# Mutations in a minibinder against a Bacillus phage minor head protein

Target, a phage minor head protein from Bacillus: EVHRVQVPARMESAEKASKHANLEKVWNSTLDLKTRAGHRKLDGKTAKNGLFVSIYGGVGPAPGHMNNAKDDINCRCTISFKVNGKMPDTRRARKGGSGAGEVIPYQTYEEWYKTIENK

Starting binder: DEDIKDWFETLLDRTEWAIKNAPKEFRKLILSFAEEIIENYRRSALGYSESYRREVDEYAEKYINKFKKLANQ

Predicted starting complex, target first:
Amino acid sequence: EVHRVQVPARMESAEKASKHANLEKVWNSTLDLKTRAGHRKLDGKTAKNGLFVSIYGGVGPAPGHMNNAKDDINCRCTISFKVNGKMPDTRRARKGGSGAGEVIPYQTYEEWYKTIENK
Amino acid sequence: DEDIKDWFETLLDRTEWAIKNAPKEFRKLILSFAEEIIENYRRSALGYSESYRREVDEYAEKYINKFKKLANQ
Repeated sequence: EVHRVQVPARMESAEKASKHANLEKVWNSTLDLKTRAGHRKLDGKTAKNGLFVSIYGGVGPAPGHMNNAKDDINCRCTISFKVNGKMPDTRRARKGGSGAGEVIPYQTYEEWYKTIENK
Repeated sequence: DEDIKDWFETLLDRTEWAIKNAPKEFRKLILSFAEEIIENYRRSALGYSESYRREVDEYAEKYINKFKKLANQ
């Protein structure tokens, strides 16, 4: 058997890993009024070393998998992706924060909230 | 329910875009991320009615199959 086991070079490959940042995980908050404040701040953030970190103390590879009840219970966030540094041009949002789903030009949660906060 | 549909449509939109734009060797990795997220949603649904859980399970099966077809092009 040829050993494919990583050596300390995994640590050095982090030093050079940017050469293969072809696919990155991105936190994709639900654009509605129910999303918890800490996850609103995670919207659009890229995972570091495959993990997200929340202000609630959770650390995990994906929404709902933060190993922390405060993050995970009733979480409706999803995952998105960045490919070669690019995001999709659009995303889904709940109209007015609580209505029907609609497709909008890409905005972070914070940007989107400003468009509806007078409702 | 509309929240269940919207959640899966969102995940589909994000995952489909990634599969179409990433090199083919990343497609199974992208699918694995989507499956992890779906499994968590199914787990969260355990605190809901049996009909709600069944609906989530039905959507999960449907969308996982869609992702597998895209990943195996």

All structures and binding effects here were computed, not measured, and could be mistaken.

## The first helix and the target surface around F81 and P88

Trial 1 changed R to Y at binder position 14, which seemed to hurt predicted binding. In the first helix, R14 had lain against target S80, P88 and R91 and hydrogen-bonded to the T90 backbone. Y14 kept that packing but exchanged the bond for one to target N28. A rigid ring may have suited this partly polar site less than a flexible chain.

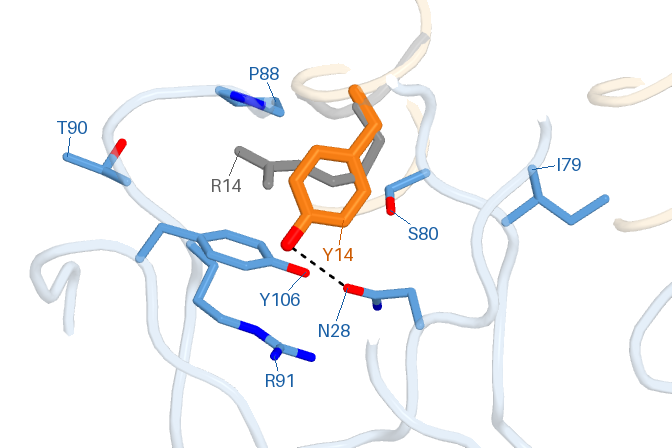
R to Y at position 14 near target N28, S80, P88 and T90, with the old side chain gray, the new one orange and target residues blue. Each close-up shows one of several predicted models, with close polar atoms joined by dashes; only those that persist from model to model count as bonds in the text.

Trial 2 combined W to Y at position 7, T to W at 15, W to V at 17 and S to N at 44. The result was a large predicted loss relative to the parent sequence. No reliable binding arrangement emerged. Binder W7 had covered target R76 and T78, and W17 had covered V83, K86, M87 and P88, whereas T15 and S44 made only marginal contact. Shrinking the tryptophans was a plausible but unproven cause.

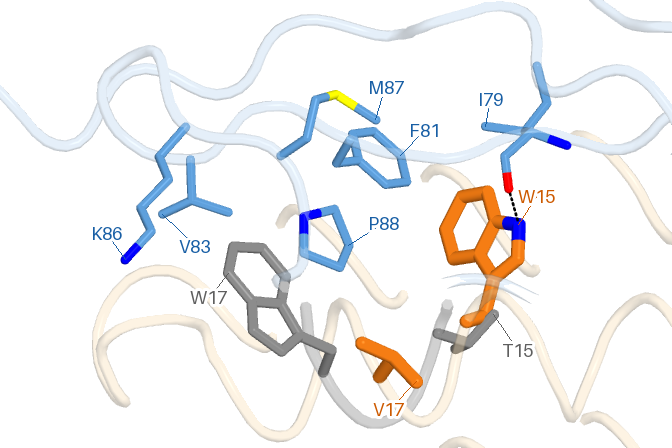
W to V at position 17 and T to W at 15, near target F81, V83 and P88.

In trial 3, A to L at position 18 was predicted to weaken binding greatly. Like alanine, leucine touched target F81, but the binder shifted: its L29 and I30 left target L23, and its E9 left R92. There was probably too little room for the larger side chain.

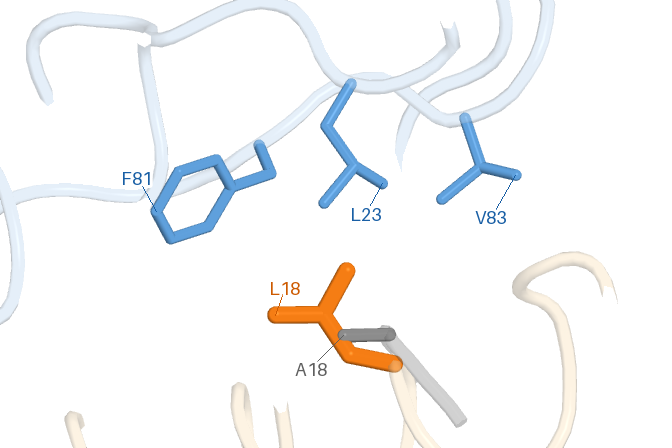
A to L at position 18 near target L23, F81 and V83, with the old binder laid onto the new pose.

With W to R at position 17 in trial 4, the binder was expected to bind far less readily. The model could not place it with confidence. Arginine presumably could not replace the broad ring on a largely nonpolar patch, and its charge may have been unwelcome beside target K86.

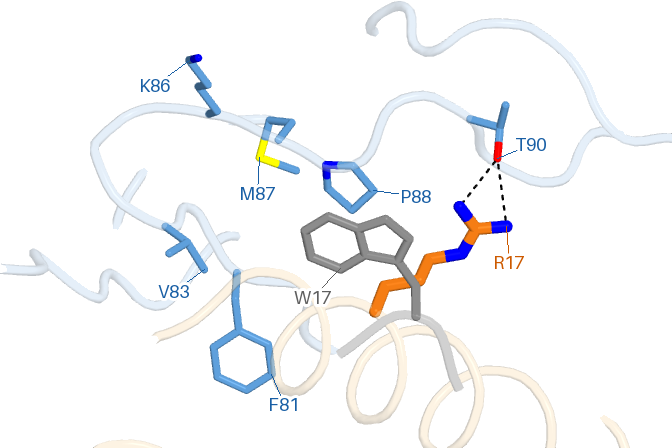
W to R at position 17 near target V83, K86, M87 and P88.

Trial 5, N to R at position 21, seemed to make little difference to predicted binding. Both side chains rested on target V83, and minor contacts rearranged elsewhere, suggesting a tolerant site. The parent sequence was retained.

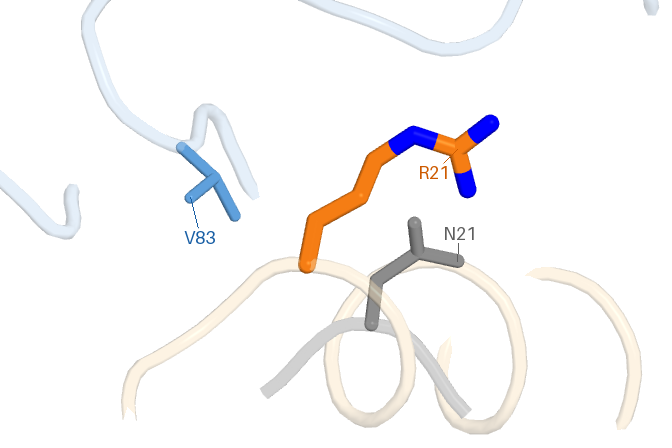
N to R at position 21 beside target V83.

Trial 6 joined T to Q at position 10, W to I at 17, A to L at 18 and I to D at 37. Predicted binding fell far below that of the parent sequence. No dependable pose was found. The variant repeated the leucine that had been costly alone, removed the W17 ring and put a charge where binder I37 had met target A62 and I79. Their separate effects were unresolved.

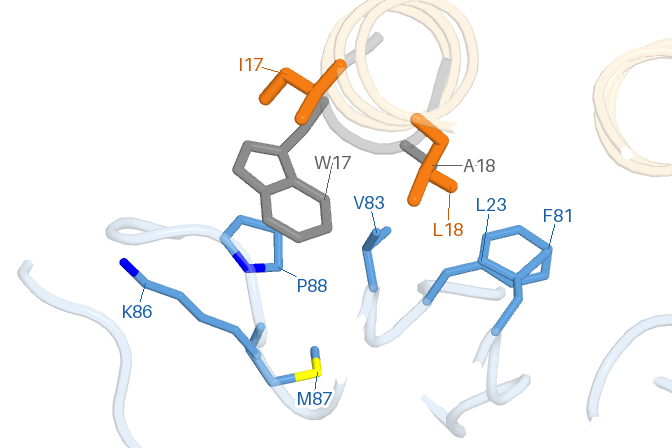
W to I at position 17 and A to L at 18, near target F81, V83 and P88.

In trial 7, A to H at position 18, N to Y at 21, E to Q at 36 and Y to Q at 48 were together predicted to weaken binding severely. The binder's placement was again uncertain. Crowding against target F81 would fit the earlier result at position 18, although the variant also replaced binder Y48, which had hydrogen-bonded to target N74.

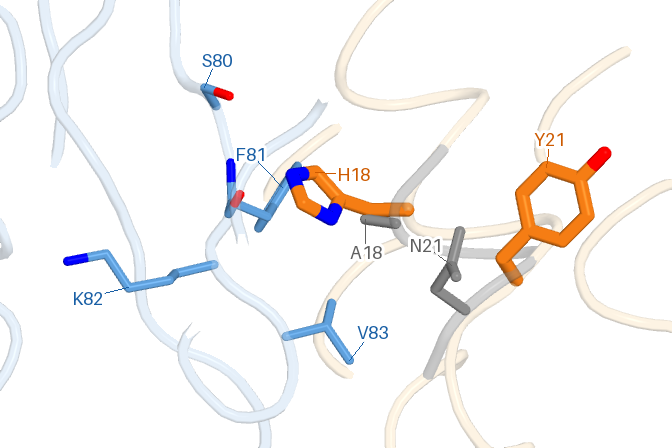
A to H at position 18 and N to Y at 21 near target F81 and V83, with the variant laid onto the earlier pose.

## The second helix against target L23, H65 and I79

Carrying F to Y at position 26 in trial 8, the binder was expected to bind about as before. Either ring lay against target N22 and L23, and the hydroxyl added no contact. The mutation was not kept.

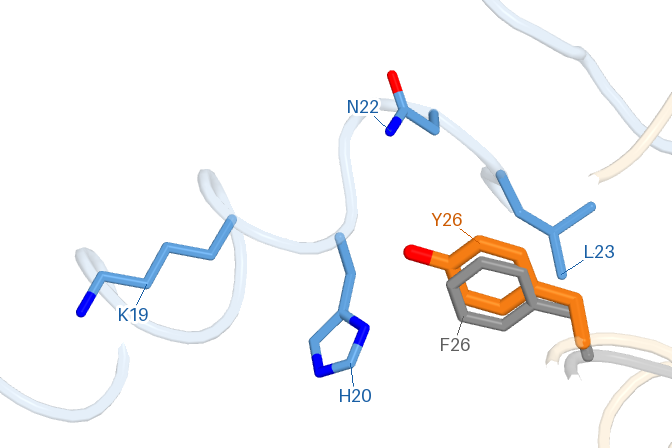
F to Y at position 26 near target N22 and L23.

Trial 9, N to I at position 40, seemed to help predicted binding. Isoleucine met the same target loop residues as asparagine, G64 and H65, while binder F26 gained contact with target A21, and F33 with I79. The amide had formed no hydrogen bond to the target, so a nonpolar side chain was probably easier to bury. This variant became the parent sequence.

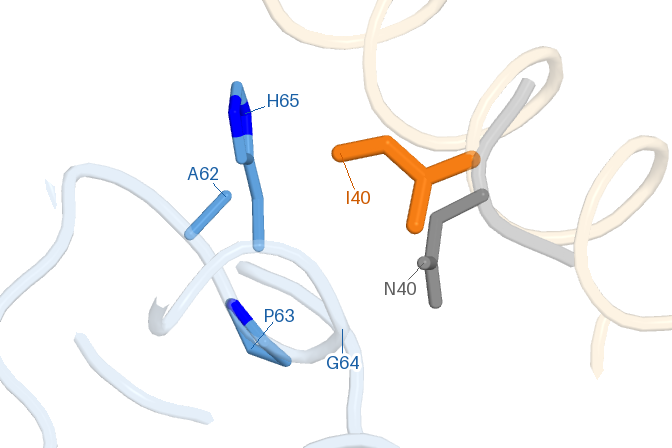
N to I at position 40 near target G64 and H65.

For trial 10, A to G at position 34, the result was a loss in predicted binding. Alanine had only grazed target I79, and glycine made no lasting contact. Binder L29 also lost target L23, and I37 lost P63. Glycine's flexibility may have loosened the second helix.

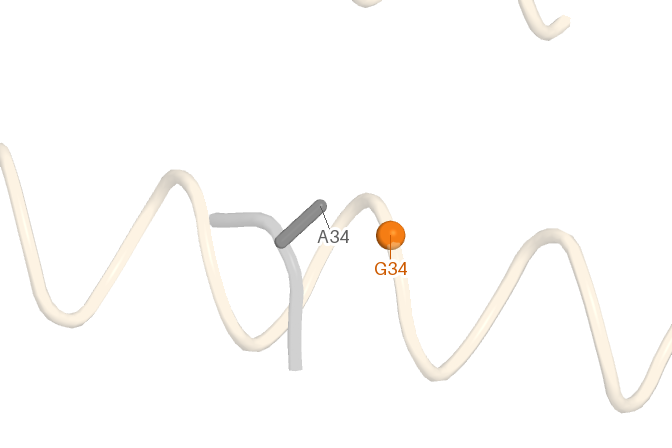
A to G at position 34, with no target residue close enough to be drawn.

## Polar contacts around target N28, R76 and R94

Trial 11 applied R to Y at position 14 to the new parent sequence, and this was predicted to weaken binding. Tyrosine again traded the bond to the target T90 backbone for one to N28. A salt bridge between binder D6 and target R94 appeared but evidently did not compensate.

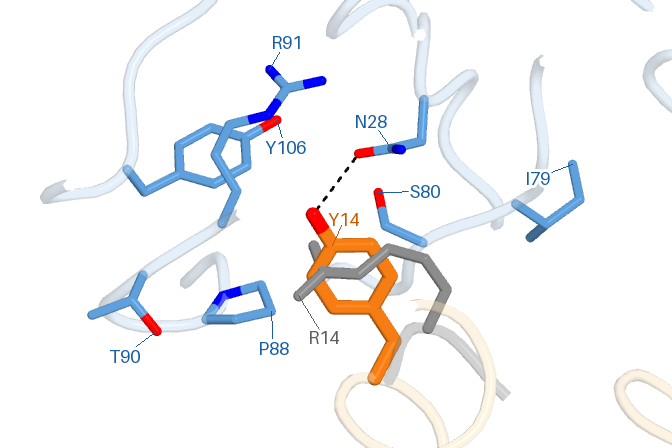
R to Y at position 14 near target N28, S80, P88 and T90.

With E to N at position 2, W to F at 7, E to V at 36 and I to V at 37, the trial 12 binder was expected to bind less readily. Lacking tryptophan's ring NH, F7 lost the hydrogen bonds to the backbone of target R76 and C77, and V37 no longer reached target P63. These losses may have outweighed a new backbone bond from binder N2 to target R94 and packing of V36 against target R10 and M11.

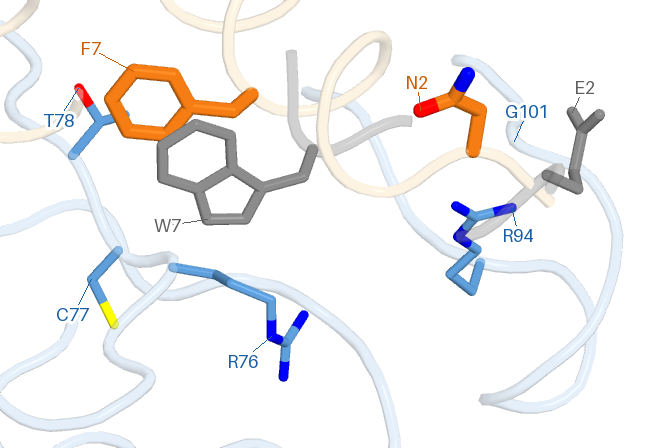
W to F at position 7 and E to N at 2, near target R76, C77, T78 and R94.

Trial 13, D to T at position 3, appeared to hurt predicted binding. Early in the first helix, aspartate had formed salt bridges with target K34 and R94, whereas neutral threonine only brushed R76 and R94. This basic patch probably favored a negative charge.

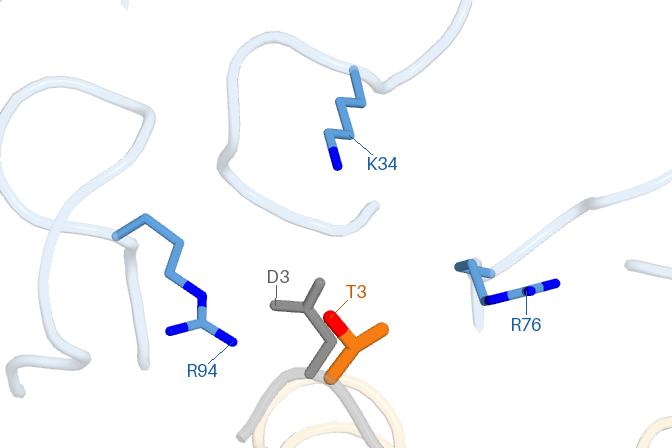
D to T at position 3 near target K34, R76 and R94.

## The target strand at T78 and I79 and its surroundings

For trial 14, I to Q at position 37, the result was a predicted gain over the parent sequence. Isoleucine had simply packed against target P63 and I79. Glutamine hydrogen-bonded to the backbone of both while lying against T78 and I79, so its amide apparently satisfied polar groups that a hydrocarbon could not. The mutation was carried forward.

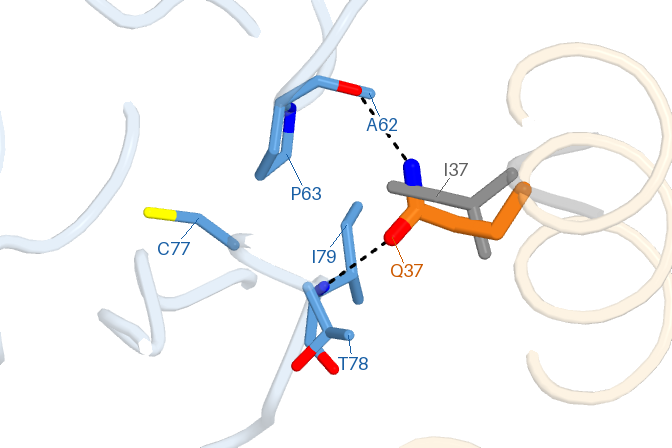
I to Q at position 37 near target P63, T78 and I79.

In trial 15, E to D at position 2, D to H at 6, R to Q at 14 and F to E at 33 were together predicted to strengthen binding. Binder Q14 hydrogen-bonded to target N28, T78 and the I79 backbone. Since it also gave up the T90 bond, that loss alone may not have explained tyrosine's results. Binder E33 formed a salt bridge with target K25, which phenylalanine had merely touched, and still met F81.

Binder H6 lay along target R92, A93 and R94, while binder E9 and D13 replaced D6 as salt-bridge partners of R92. Binder D2 made a backbone bond to target R94 but lost the contacts with A100 and G101. No mutation could be credited individually, and all four entered the parent sequence.

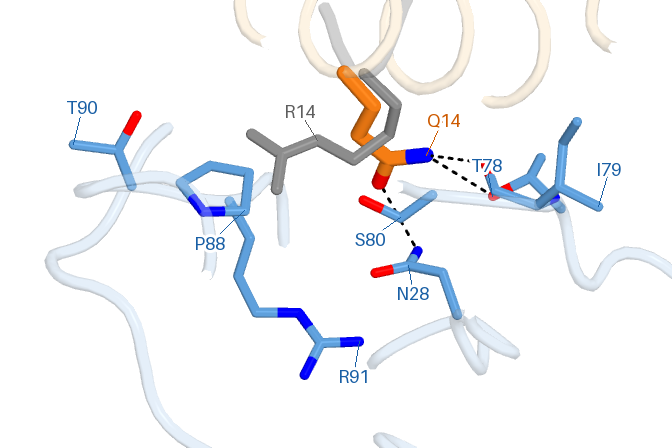
R to Q at position 14 near target N28, T78, I79 and S80.

## The target surface around A21 and L23

With F to Y at position 26 in trial 16, the binder was expected to bind much as its parent sequence did. Tyrosine gained a hydrogen bond to the target A21 backbone but lost contact with A17, perhaps an even exchange. Phenylalanine was retained.

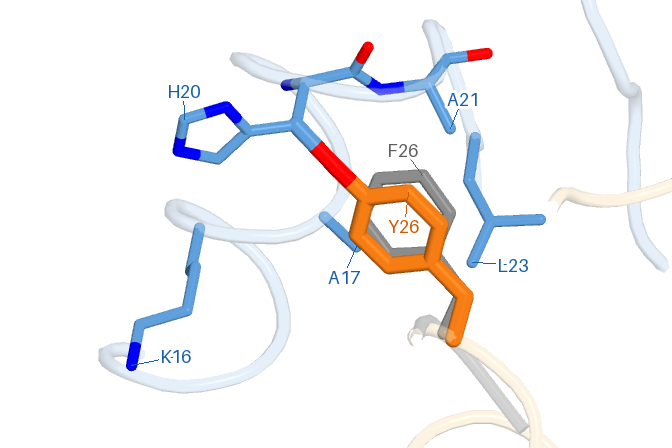
F to Y at position 26 near target A17, A21 and L23.

## What the predictions favored

The best design came from trial 15: DDDIKHWFETLLDQTEWAIKNAPKEFRKLILSEAEEQIEIYRRSALGYSESYRREVDEYAEKYINKFKKLANQ

It carried D2, H6, Q14, E33, Q37 and I40. Its interface was modelled with confidence, and its predicted binding was far better than that of the starting binder.

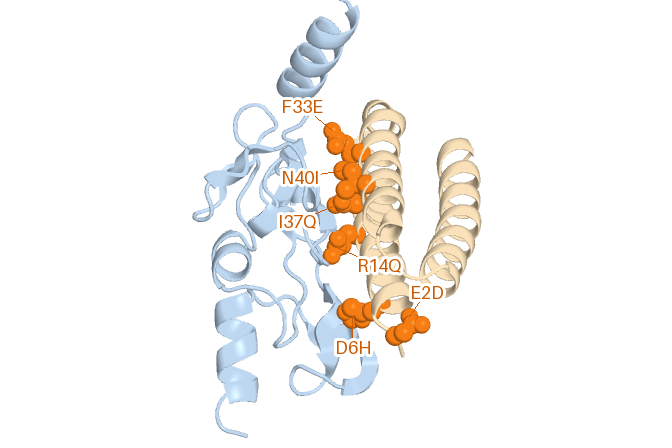
The final complex, with the target pale blue, the binder pale orange and side chains differing from the start as orange spheres.

The predictions favored a large aromatic, W17, on the target patch from V83 to P88, and a small A18 against target F81. Binder W7 supplied packing and backbone hydrogen bonding near target R76 to T78, although it was never mutated alone. Nonpolar I40 suited target G64 and H65, while Q37 suited the backbone of P63 and I79. Position 26 accepted either F or Y.

Acidic side chains matched the target's basic residues, most clearly binder D3 at K34 and R94. Binder E33 at target K25 and Q14 near target N28 were supported only as part of a group. The predictions argued against bulk at position 18, replacing W17, tyrosine at 14, glycine at 34 and removing the charge at 3.